Engineer: The target is an MD-2-related lipid-recognition domain-containing protein from Streptomycetaceae.

Target sequence: MAITWTNAGSSDHLKVSDVSFDPQTPVKGKDLTVTLTGTLNTDVTSGEARSTLKYGIITVLKQNEPLDAAAAGPYAPQIVIPIPADSPSGSYMGSVGLTDQNDQEIACINLSLSLS

Starting nanobody, numbered sequentially along the chain: QVQLVESGGGSVQAGGSLRLSCAASGSSISTYTVGWYRQAPGKQRELVAAILSDGRTHYADFVKGRFTISRDNAKNTVYLQMNSLKPEDTAVYYCKAQEVYVDRGRRAIAYWGQGTQVTVSS

In silico complex, binder last:
């Protein structure tokens, strides 16, 4: 099953043009790399990447990773989501949110995926 | 560091009841989502029930009102009351405590117990 995504951001510094996934079919116990491709409208000196994966109301993964500095212009940050090997099979909702040094939103996307 | 120890498993005839306990030590699990999982031989481990820190609960469809999960934060313990047991409920039952809040630069950690055997005979 392919991963789908929607843009959930509202005053984003990153104008997301595409989101890609490696692997394209998520696998229990393997890293899922999410790449947000777009154009950054301001410099980012530091920040956070927040990832959440939920099975219904149950959080199965939550993480905060530091975000590297980047100059305005083309920008394609990668966020690694380590899918737990013990994840139940079924449908998941996820999110990836990026914030800058001023706690302002860089980007926010929602994910929909299935684990078998 | 959290350590989980399940107890309360055993053998029971169909229609019977068992109460499983998941006792945590090392740190409080009051802010964790705690779940019960089960694994029968040759099958994947599957979620049975979970309870969030705010008391909301989730049950797998196969439970059909027969099991109740509850939390006693004063005893740092989570329970699974299992009623109307069926032979297909036979499995090793595991407790999992999942962190849901993380500080910057961290990943949420999950802890597992060693499991307790539940055997339901006809």
């Amino acid at each position: 099953m392919a991963i789908t995504w929607t843009n959930a951001g509202s005053s984003d510094h990153l104008k997301v043009s595409d989101v890609s996934f490696d692997p394209q079919t998520p696998v229990k116990g393997k890293d899922l790399t999410v790449t947000l491709t777009g154009t950054l409208n301001t410099d980012v000196t530091s920040g956070e990447a927040r990832s959440t994966l939920k099975y219904g109301i149950i959080t199965v993964l939550k993480q905060n990773e530091p975000l590297d500095a980047a100059a305005a212009g083309p920008y394609a940050p990668q966020i690694v989501i380590p899918i737990p090997a013990d994840s139940p099979s079924g449908s998941y909702m996820g999110s990836v949110g990026l914030t800058d040094q001023n706690d302002q939103e860089i980007a926010c996307i929602n994910l929909s995926l299935s684990l078998s | 560091q959290v350590q989980l120890v399940e107890s309360g498993g055993g053998s029971v005839q169909a229609g019977g009841s068992l109460r499983l306990s998941c006792a945590a030590s090392g740190s409080s699990i009051s802010t964790y989502t705690v779940g019960w999982y089960r694994q029968a031989p040759g099958k994947q481990r599957e979620l049975v029930a979970a309870i969030l820190s705010d008391g909301r609960t989730h049950y797998a469809d196969f439970v059909k009102g027969r099991f109740t999960i509850s939390r006693d934060n004063a005893k740092n313990t989570v329970y699974l009351q299992m009623n109307s047991l069926k032979p297909e409920d036979t499995a090793v039952y595991y407790c999992k405590a999942q962190e849901v809040y993380v500080d910057r630069g961290r990943r949420a950690i999950a802890y597992w117990g060693q499991g307790t055997q539940v055997t339901v005979s006809s």

Analyst: All structures and effects on binding here are computed by a model, not measured.

Engineer: What happens with Thr33 to Asn, in the binder's CDR1?

Analyst: It is predicted to be severely damaging. Thr33 only grazes the target's Ile58, yet with Asn the model cannot place the binder reliably. That faint contact doesn't explain so large a loss. The starting design remains the reference.

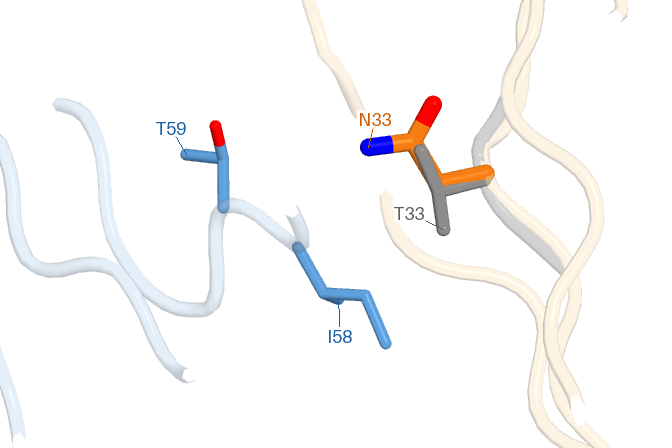
Thr33 to Asn near the target's Ile58 and Thr59, with the old side chain gray, the new one orange and target residues blue. These views use one predicted model apiece and draw its polar contacts as dashes; a bond that most other predictions lack is treated as absent in the text.

Engineer: And Leu52 to Ile, in CDR2?

Analyst: This variant ranks higher and becomes the reference. Both side chains rest against the target's Ile57, and the binder's Arg56 now joins them there. Ile branches closer to the backbone than Leu, which may suit this hydrophobic spot better.

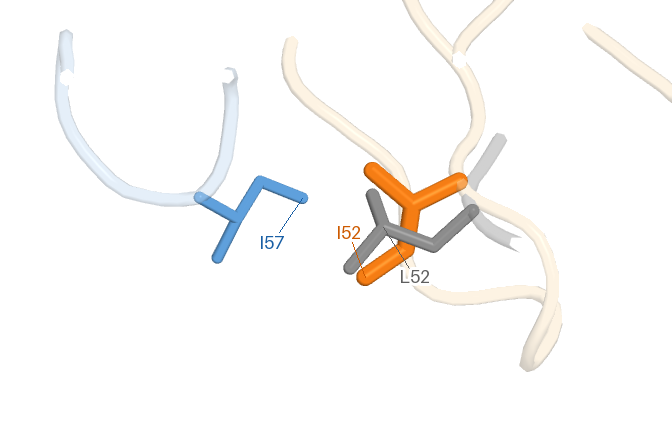
Leu52 to Ile beside the target's Ile57.

Engineer: What about Gly105 to Tyr, in CDR3?

Analyst: Predicted affinity is higher, so Tyr105 is carried forward with Ile52. Gly offers only a backbone hydrogen bond to the target's Asn64. Tyr keeps it and adds packing against Glu48, Glu65 and Pro66, so the ring probably helps by covering previously unused surface.

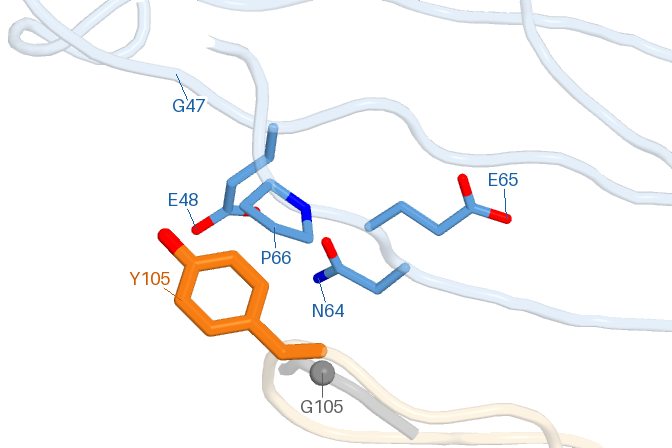
Gly105 to Tyr with the target's Gly47, Glu48, Asn64, Glu65 and Pro66.

Engineer: In the same loop, how does Val102 to Thr fare?

Analyst: The modelled interaction gets weaker. Val packs against the target's Gln63, whereas Thr merely brushes Lys62 and Asn64. The two are similar in shape, so trading a methyl for a hydroxyl seems to cost useful nonpolar contact.

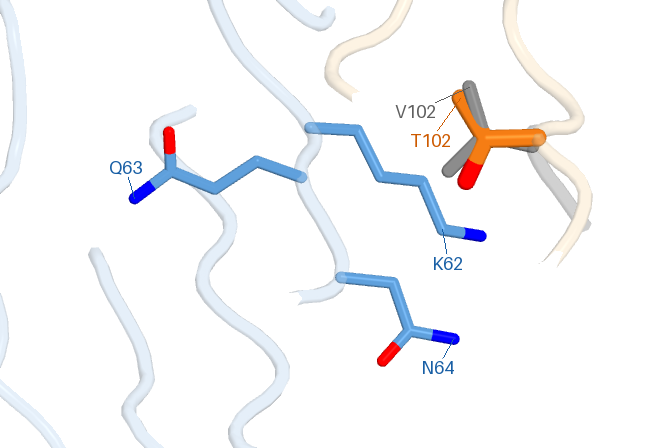
Val102 to Thr near the target's Lys62, Gln63 and Asn64.

Engineer: What does Arg56 to Ile do in CDR2?

Analyst: It ranks far lower. Arg56 lies against the target's Ile57, and the variant has no dependable binding pose. A hydrophobic neighbor might seem to invite Ile, but Arg's reach or charge may matter here.

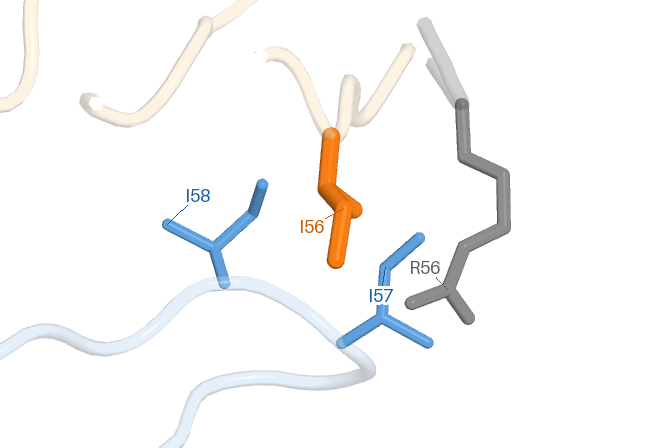
Arg56 to Ile near the target's Ile57 and Ile58.

Engineer: And Val100 to Gly, in CDR3?

Analyst: Predicted affinity is lower. Val packs against the target's Thr59, while Gly makes only glancing contact with Lys62. The binder's Gln98 gains a hydrogen bond to the Thr59 backbone, but its Tyr105 loses contact with Glu48. Removing the side chain probably sacrifices packing and loosens the loop.

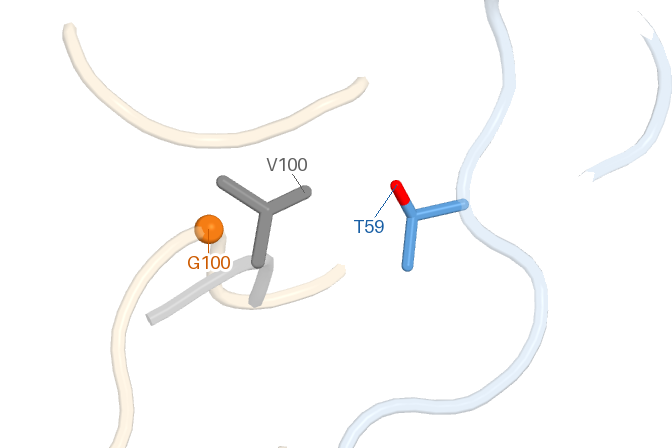
Val100 to Gly beside the target's Thr59.

Engineer: Back in CDR1, what about Thr33 to Asp?

Analyst: That is predicted to be advantageous, and Asp33 joins the reference. Where Thr only skims the target's Ile58, Asp hydrogen bonds to both the backbone and side chain of Thr59. Elsewhere, the binder's Gln44 gains a hydrogen bond to Lys28, its Ile52 reaches Ile58 and its Gln98 packs on Thr59, though Tyr105 lets go of Glu48. Since the similarly sized Asn ranks so poorly, the charged carboxylate, a stronger hydrogen bond acceptor, may make the difference.

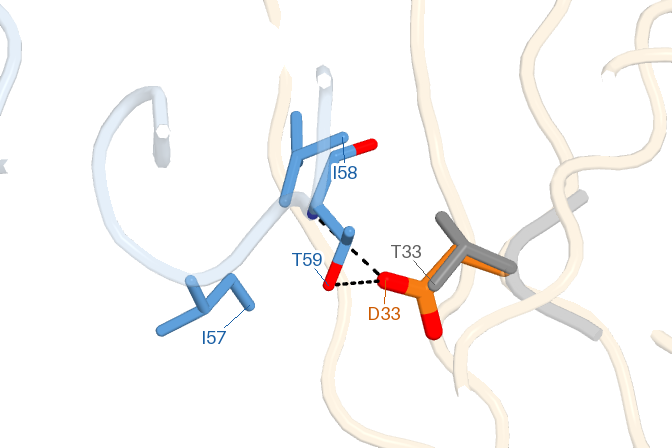
Thr33 to Asp with the target's Ile57, Ile58 and Thr59.

Engineer: How does Ile52 to Thr compare?

Analyst: The modelled interaction gets much weaker. Ile touches the target's Ile57 and Ile58, but Thr reaches only Ile57. In CDR3, Val102 and Asp103 gain backbone hydrogen bonds to the target's Asn64, while Val102 loses its packing on Gln63. Thr branches like Ile, so branching alone seems insufficient without hydrophobic bulk.

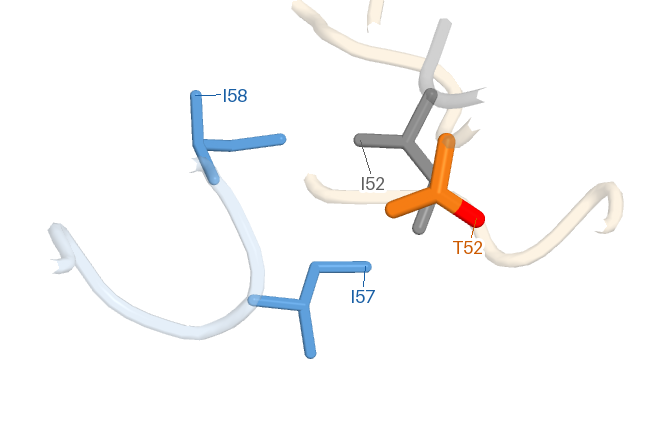
Ile52 to Thr beside the target's Ile57 and Ile58.

Engineer: What comes of Val102 to Met?

Analyst: It ranks lower. Met extends Val's contact with the target's Gln63 to Lys62 and Asn64, and the binder's Tyr105 regains Glu48. Those added contacts don't account for the result, though a long, flexible side chain may be costlier to hold in place.

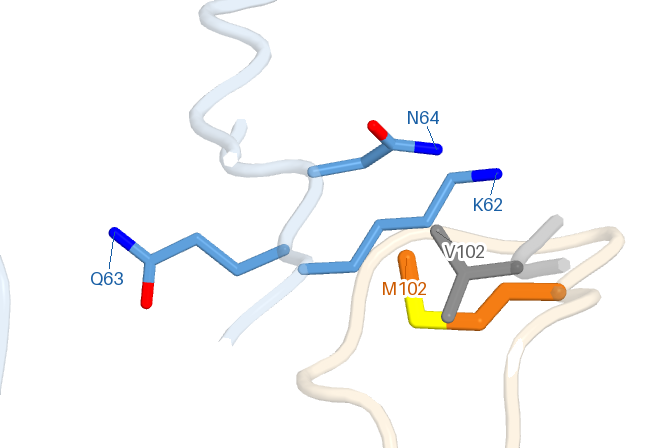
Val102 to Met near the target's Lys62, Gln63 and Asn64.

Engineer: And Val100 to Leu?

Analyst: It is predicted to be tolerated, ranking about level with the reference, which keeps Val. In the current reference, Val100 makes a backbone hydrogen bond to the target's Lys62. Leu preserves it and adds packing on Thr59, so there appears to be room for a larger aliphatic residue, with no clear benefit.

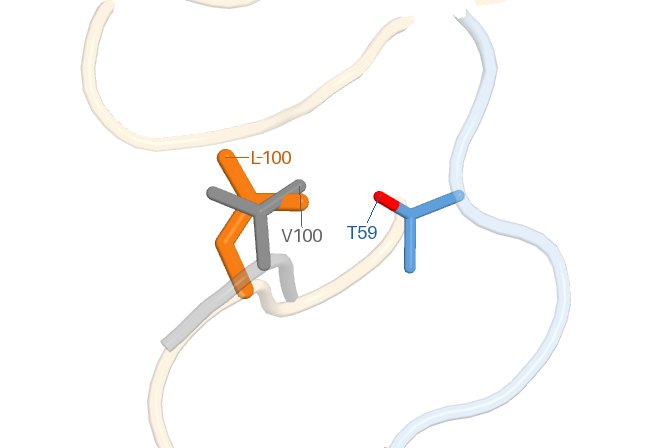
Val100 to Leu beside the target's Thr59.

Engineer: What is the effect of Val102 to Tyr?

Analyst: Predicted affinity is far lower. Val's packing on the target's Gln63 gives way to marginal contacts with Lys62, Gln63 and Asn64, and the binder's Arg104 stops packing against Glu48. The ring may be too bulky to settle here without disturbing the loop.

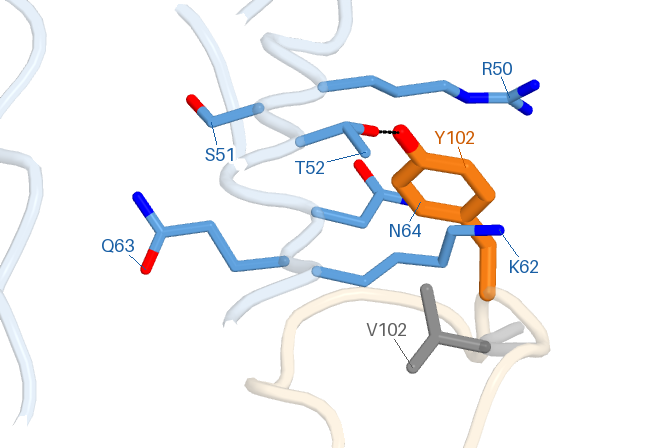
Val102 to Tyr with the target's Arg50, Ser51, Thr52, Lys62, Gln63 and Asn64.

Engineer: How about Tyr105 to Thr?

Analyst: The change is predicted to be strongly damaging. Thr keeps the contact with the target's Pro66 but loses Glu65 and the backbone hydrogen bond to Asn64. Next door, the binder's Arg104 loses both its packing and its salt bridge with Glu48. Gly and Tyr both allow the Asn64 bond, so branching near the backbone may distort this turn.

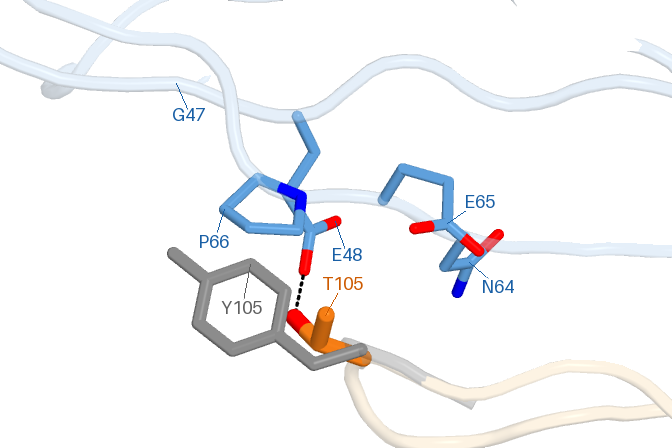
Tyr105 to Thr with the target's Gly47, Glu48, Asn64, Glu65 and Pro66.

Engineer: At the base of CDR3, what does Lys96 to Asn do?

Analyst: That variant ranks much lower. Lys96 forms a salt bridge with the target's Asp86, and with Asn the model finds no convincing arrangement of the complex. A short, neutral side chain presumably cannot replace that charge pairing.

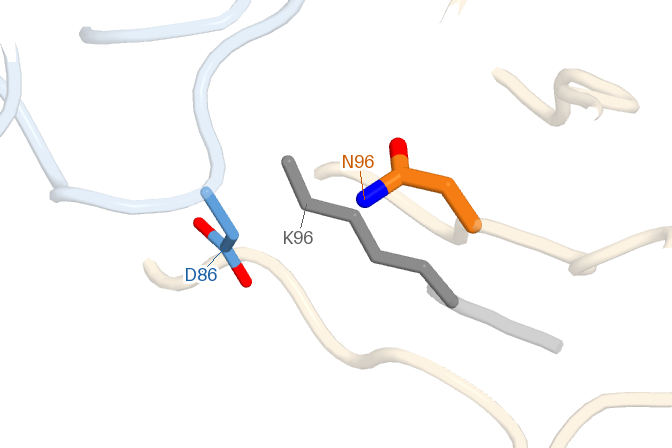
Lys96 to Asn near the target's Asp86.

Engineer: And Ile52 to Asp?

Analyst: The modelled interaction gets far weaker. Asp still touches the target's Ile57 but not Ile58, and the binder's Arg56 loses its hold on Ile57. As with Thr, a smaller polar residue seems a poor partner for two isoleucines, and shielding a charge from water is likely costly.

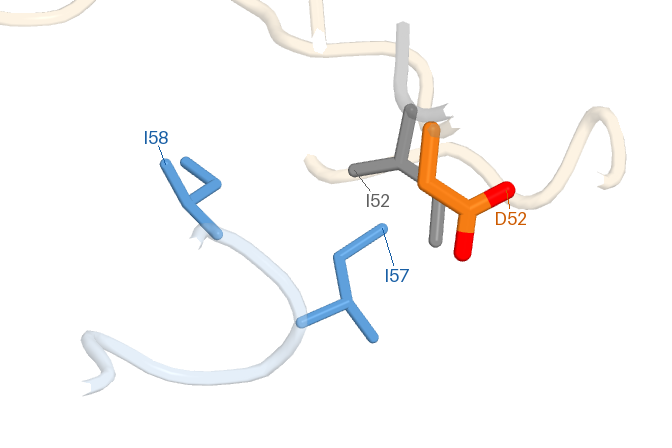
Ile52 to Asp beside the target's Ile57 and Ile58.

Engineer: Where does Asp33 to His land?

Analyst: Predicted affinity is much lower. Asp hydrogen bonds twice to the target's Thr59, while His leaves the binder's placement uncertain. Together with Asn, this suggests that being polar is not enough and that a compact, negatively charged acceptor fits best.

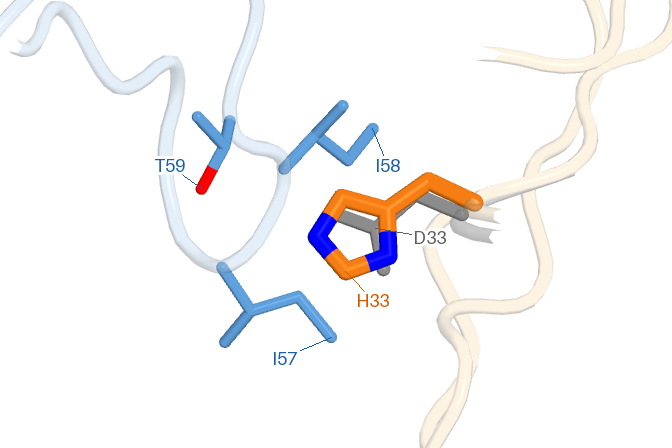
Asp33 to His with the target's Ile57, Ile58 and Thr59.

Engineer: What about Val100 to Ser?

Analyst: It ranks lower. The backbone hydrogen bond to the target's Lys62 survives, and the binder's Tyr105 regains Glu48. However, Asp33 loses both its bonds to the target's Thr59, and Gln98 no longer packs there. With Gly also lower and Leu level, nonpolar bulk at position 100 seems to support the contacts around Thr59.

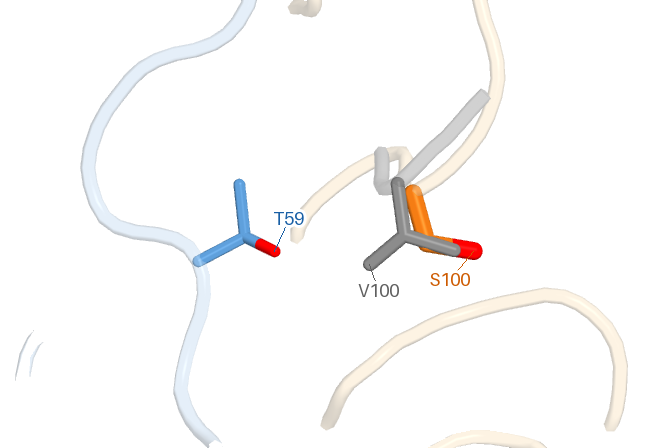
Val100 to Ser beside the target's Thr59.

Engineer: How does Lys96 to Tyr fare?

Analyst: It is predicted to be highly damaging. Tyr cannot reproduce the salt bridge to the target's Asp86, and no reliable pose emerges. Small and large neutral replacements both do this, which points to the positive charge as the likely requirement.

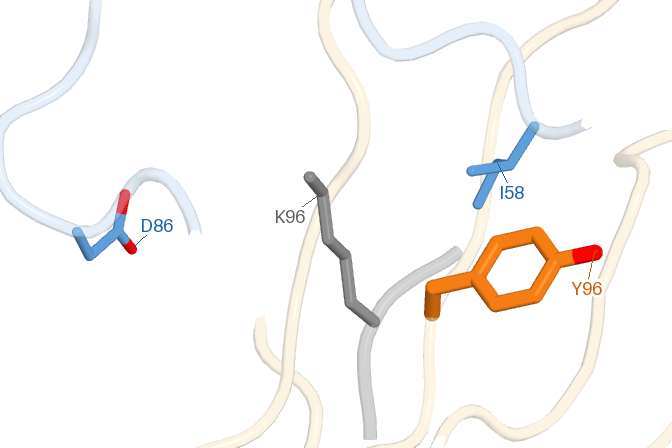
Lys96 to Tyr with the target's Ile58 and Asp86.

Engineer: And Ala50 to Ile, in CDR2?

Analyst: The modelled interaction gets weaker. Both residues pack against the target's Ile58, but with Ile the binder loses the hydrogen bonds from Asp33 to Thr59 and from Gln44 to Lys28. The extra bulk may nudge the two proteins out of alignment.

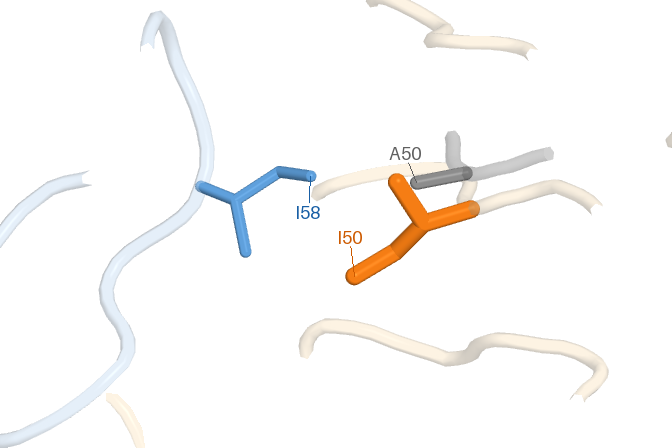
Ala50 to Ile beside the target's Ile58.

Engineer: What happens with Tyr105 to Gly?

Analyst: Predicted affinity is lower, so Tyr stays. Gly retains the backbone hydrogen bond to the target's Asn64 but gives up Glu65 and Pro66, while the binder's Val102 picks up Lys62. This reversal suggests that the ring still contributes with Asp33 present, even without touching Glu48.

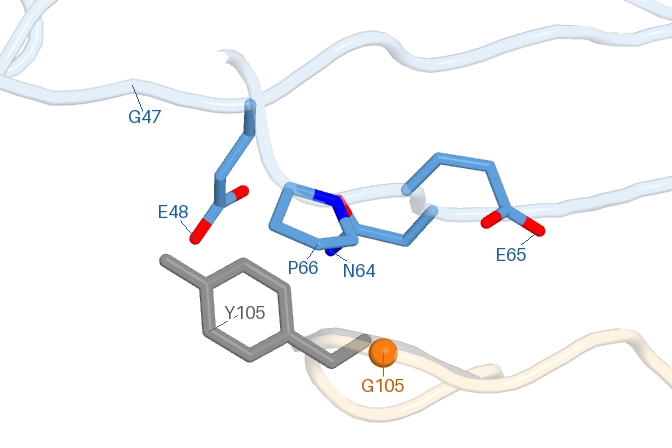
Tyr105 to Gly with the target's Gly47, Glu48, Asn64, Glu65 and Pro66.

Engineer: Which design is best overall?

Analyst: The one combining Thr33 to Asp, Leu52 to Ile and Gly105 to Tyr. It ranks far higher than the start, and its interface is predicted with confidence.

Its sequence is: QVQLVESGGGSVQAGGSLRLSCAASGSSISTYDVGWYRQAPGKQRELVAAIISDGRTHYADFVKGRFTISRDNAKNTVYLQMNSLKPEDTAVYYCKAQEVYVDRYRRAIAYWGQGTQVTVSS

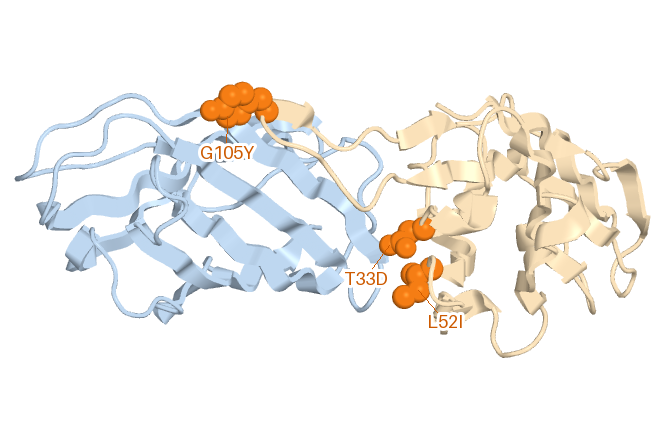
The whole final complex, with the target pale blue, the binder pale orange and the side chains that differ from the start as orange spheres.

Engineer: So what does this target want from a binder?

Analyst: The predictions favor hydrophobic cover for the target's Ile57 and Ile58, with Ile at binder position 52, a small Ala at 50 and Arg56 alongside. The target's Thr59 is best served by Asp33, apparently supported by Val or Leu at 100, and its Asp86 by a salt bridge from Lys96.

Along the target's Lys62 to Pro66 stretch, they favor backbone hydrogen bonds from CDR3, a compact Val102 against Gln63 and Tyr105 over Glu65 and Pro66. The binder's Arg104 pairs with Glu48, its Arg107 contacts Gln63 and Pro82, and its framework residues Gln44, Leu47 and Trp112 contribute contacts, though none of these is varied here.

The predictions argue against neutral replacements for Lys96, Ile at 56, polar residues at 52, Asn or His at 33, and extra bulk at 50 or 102. They also disfavor Gly or Ser at 100, Thr at 102, and Gly or especially Thr at 105.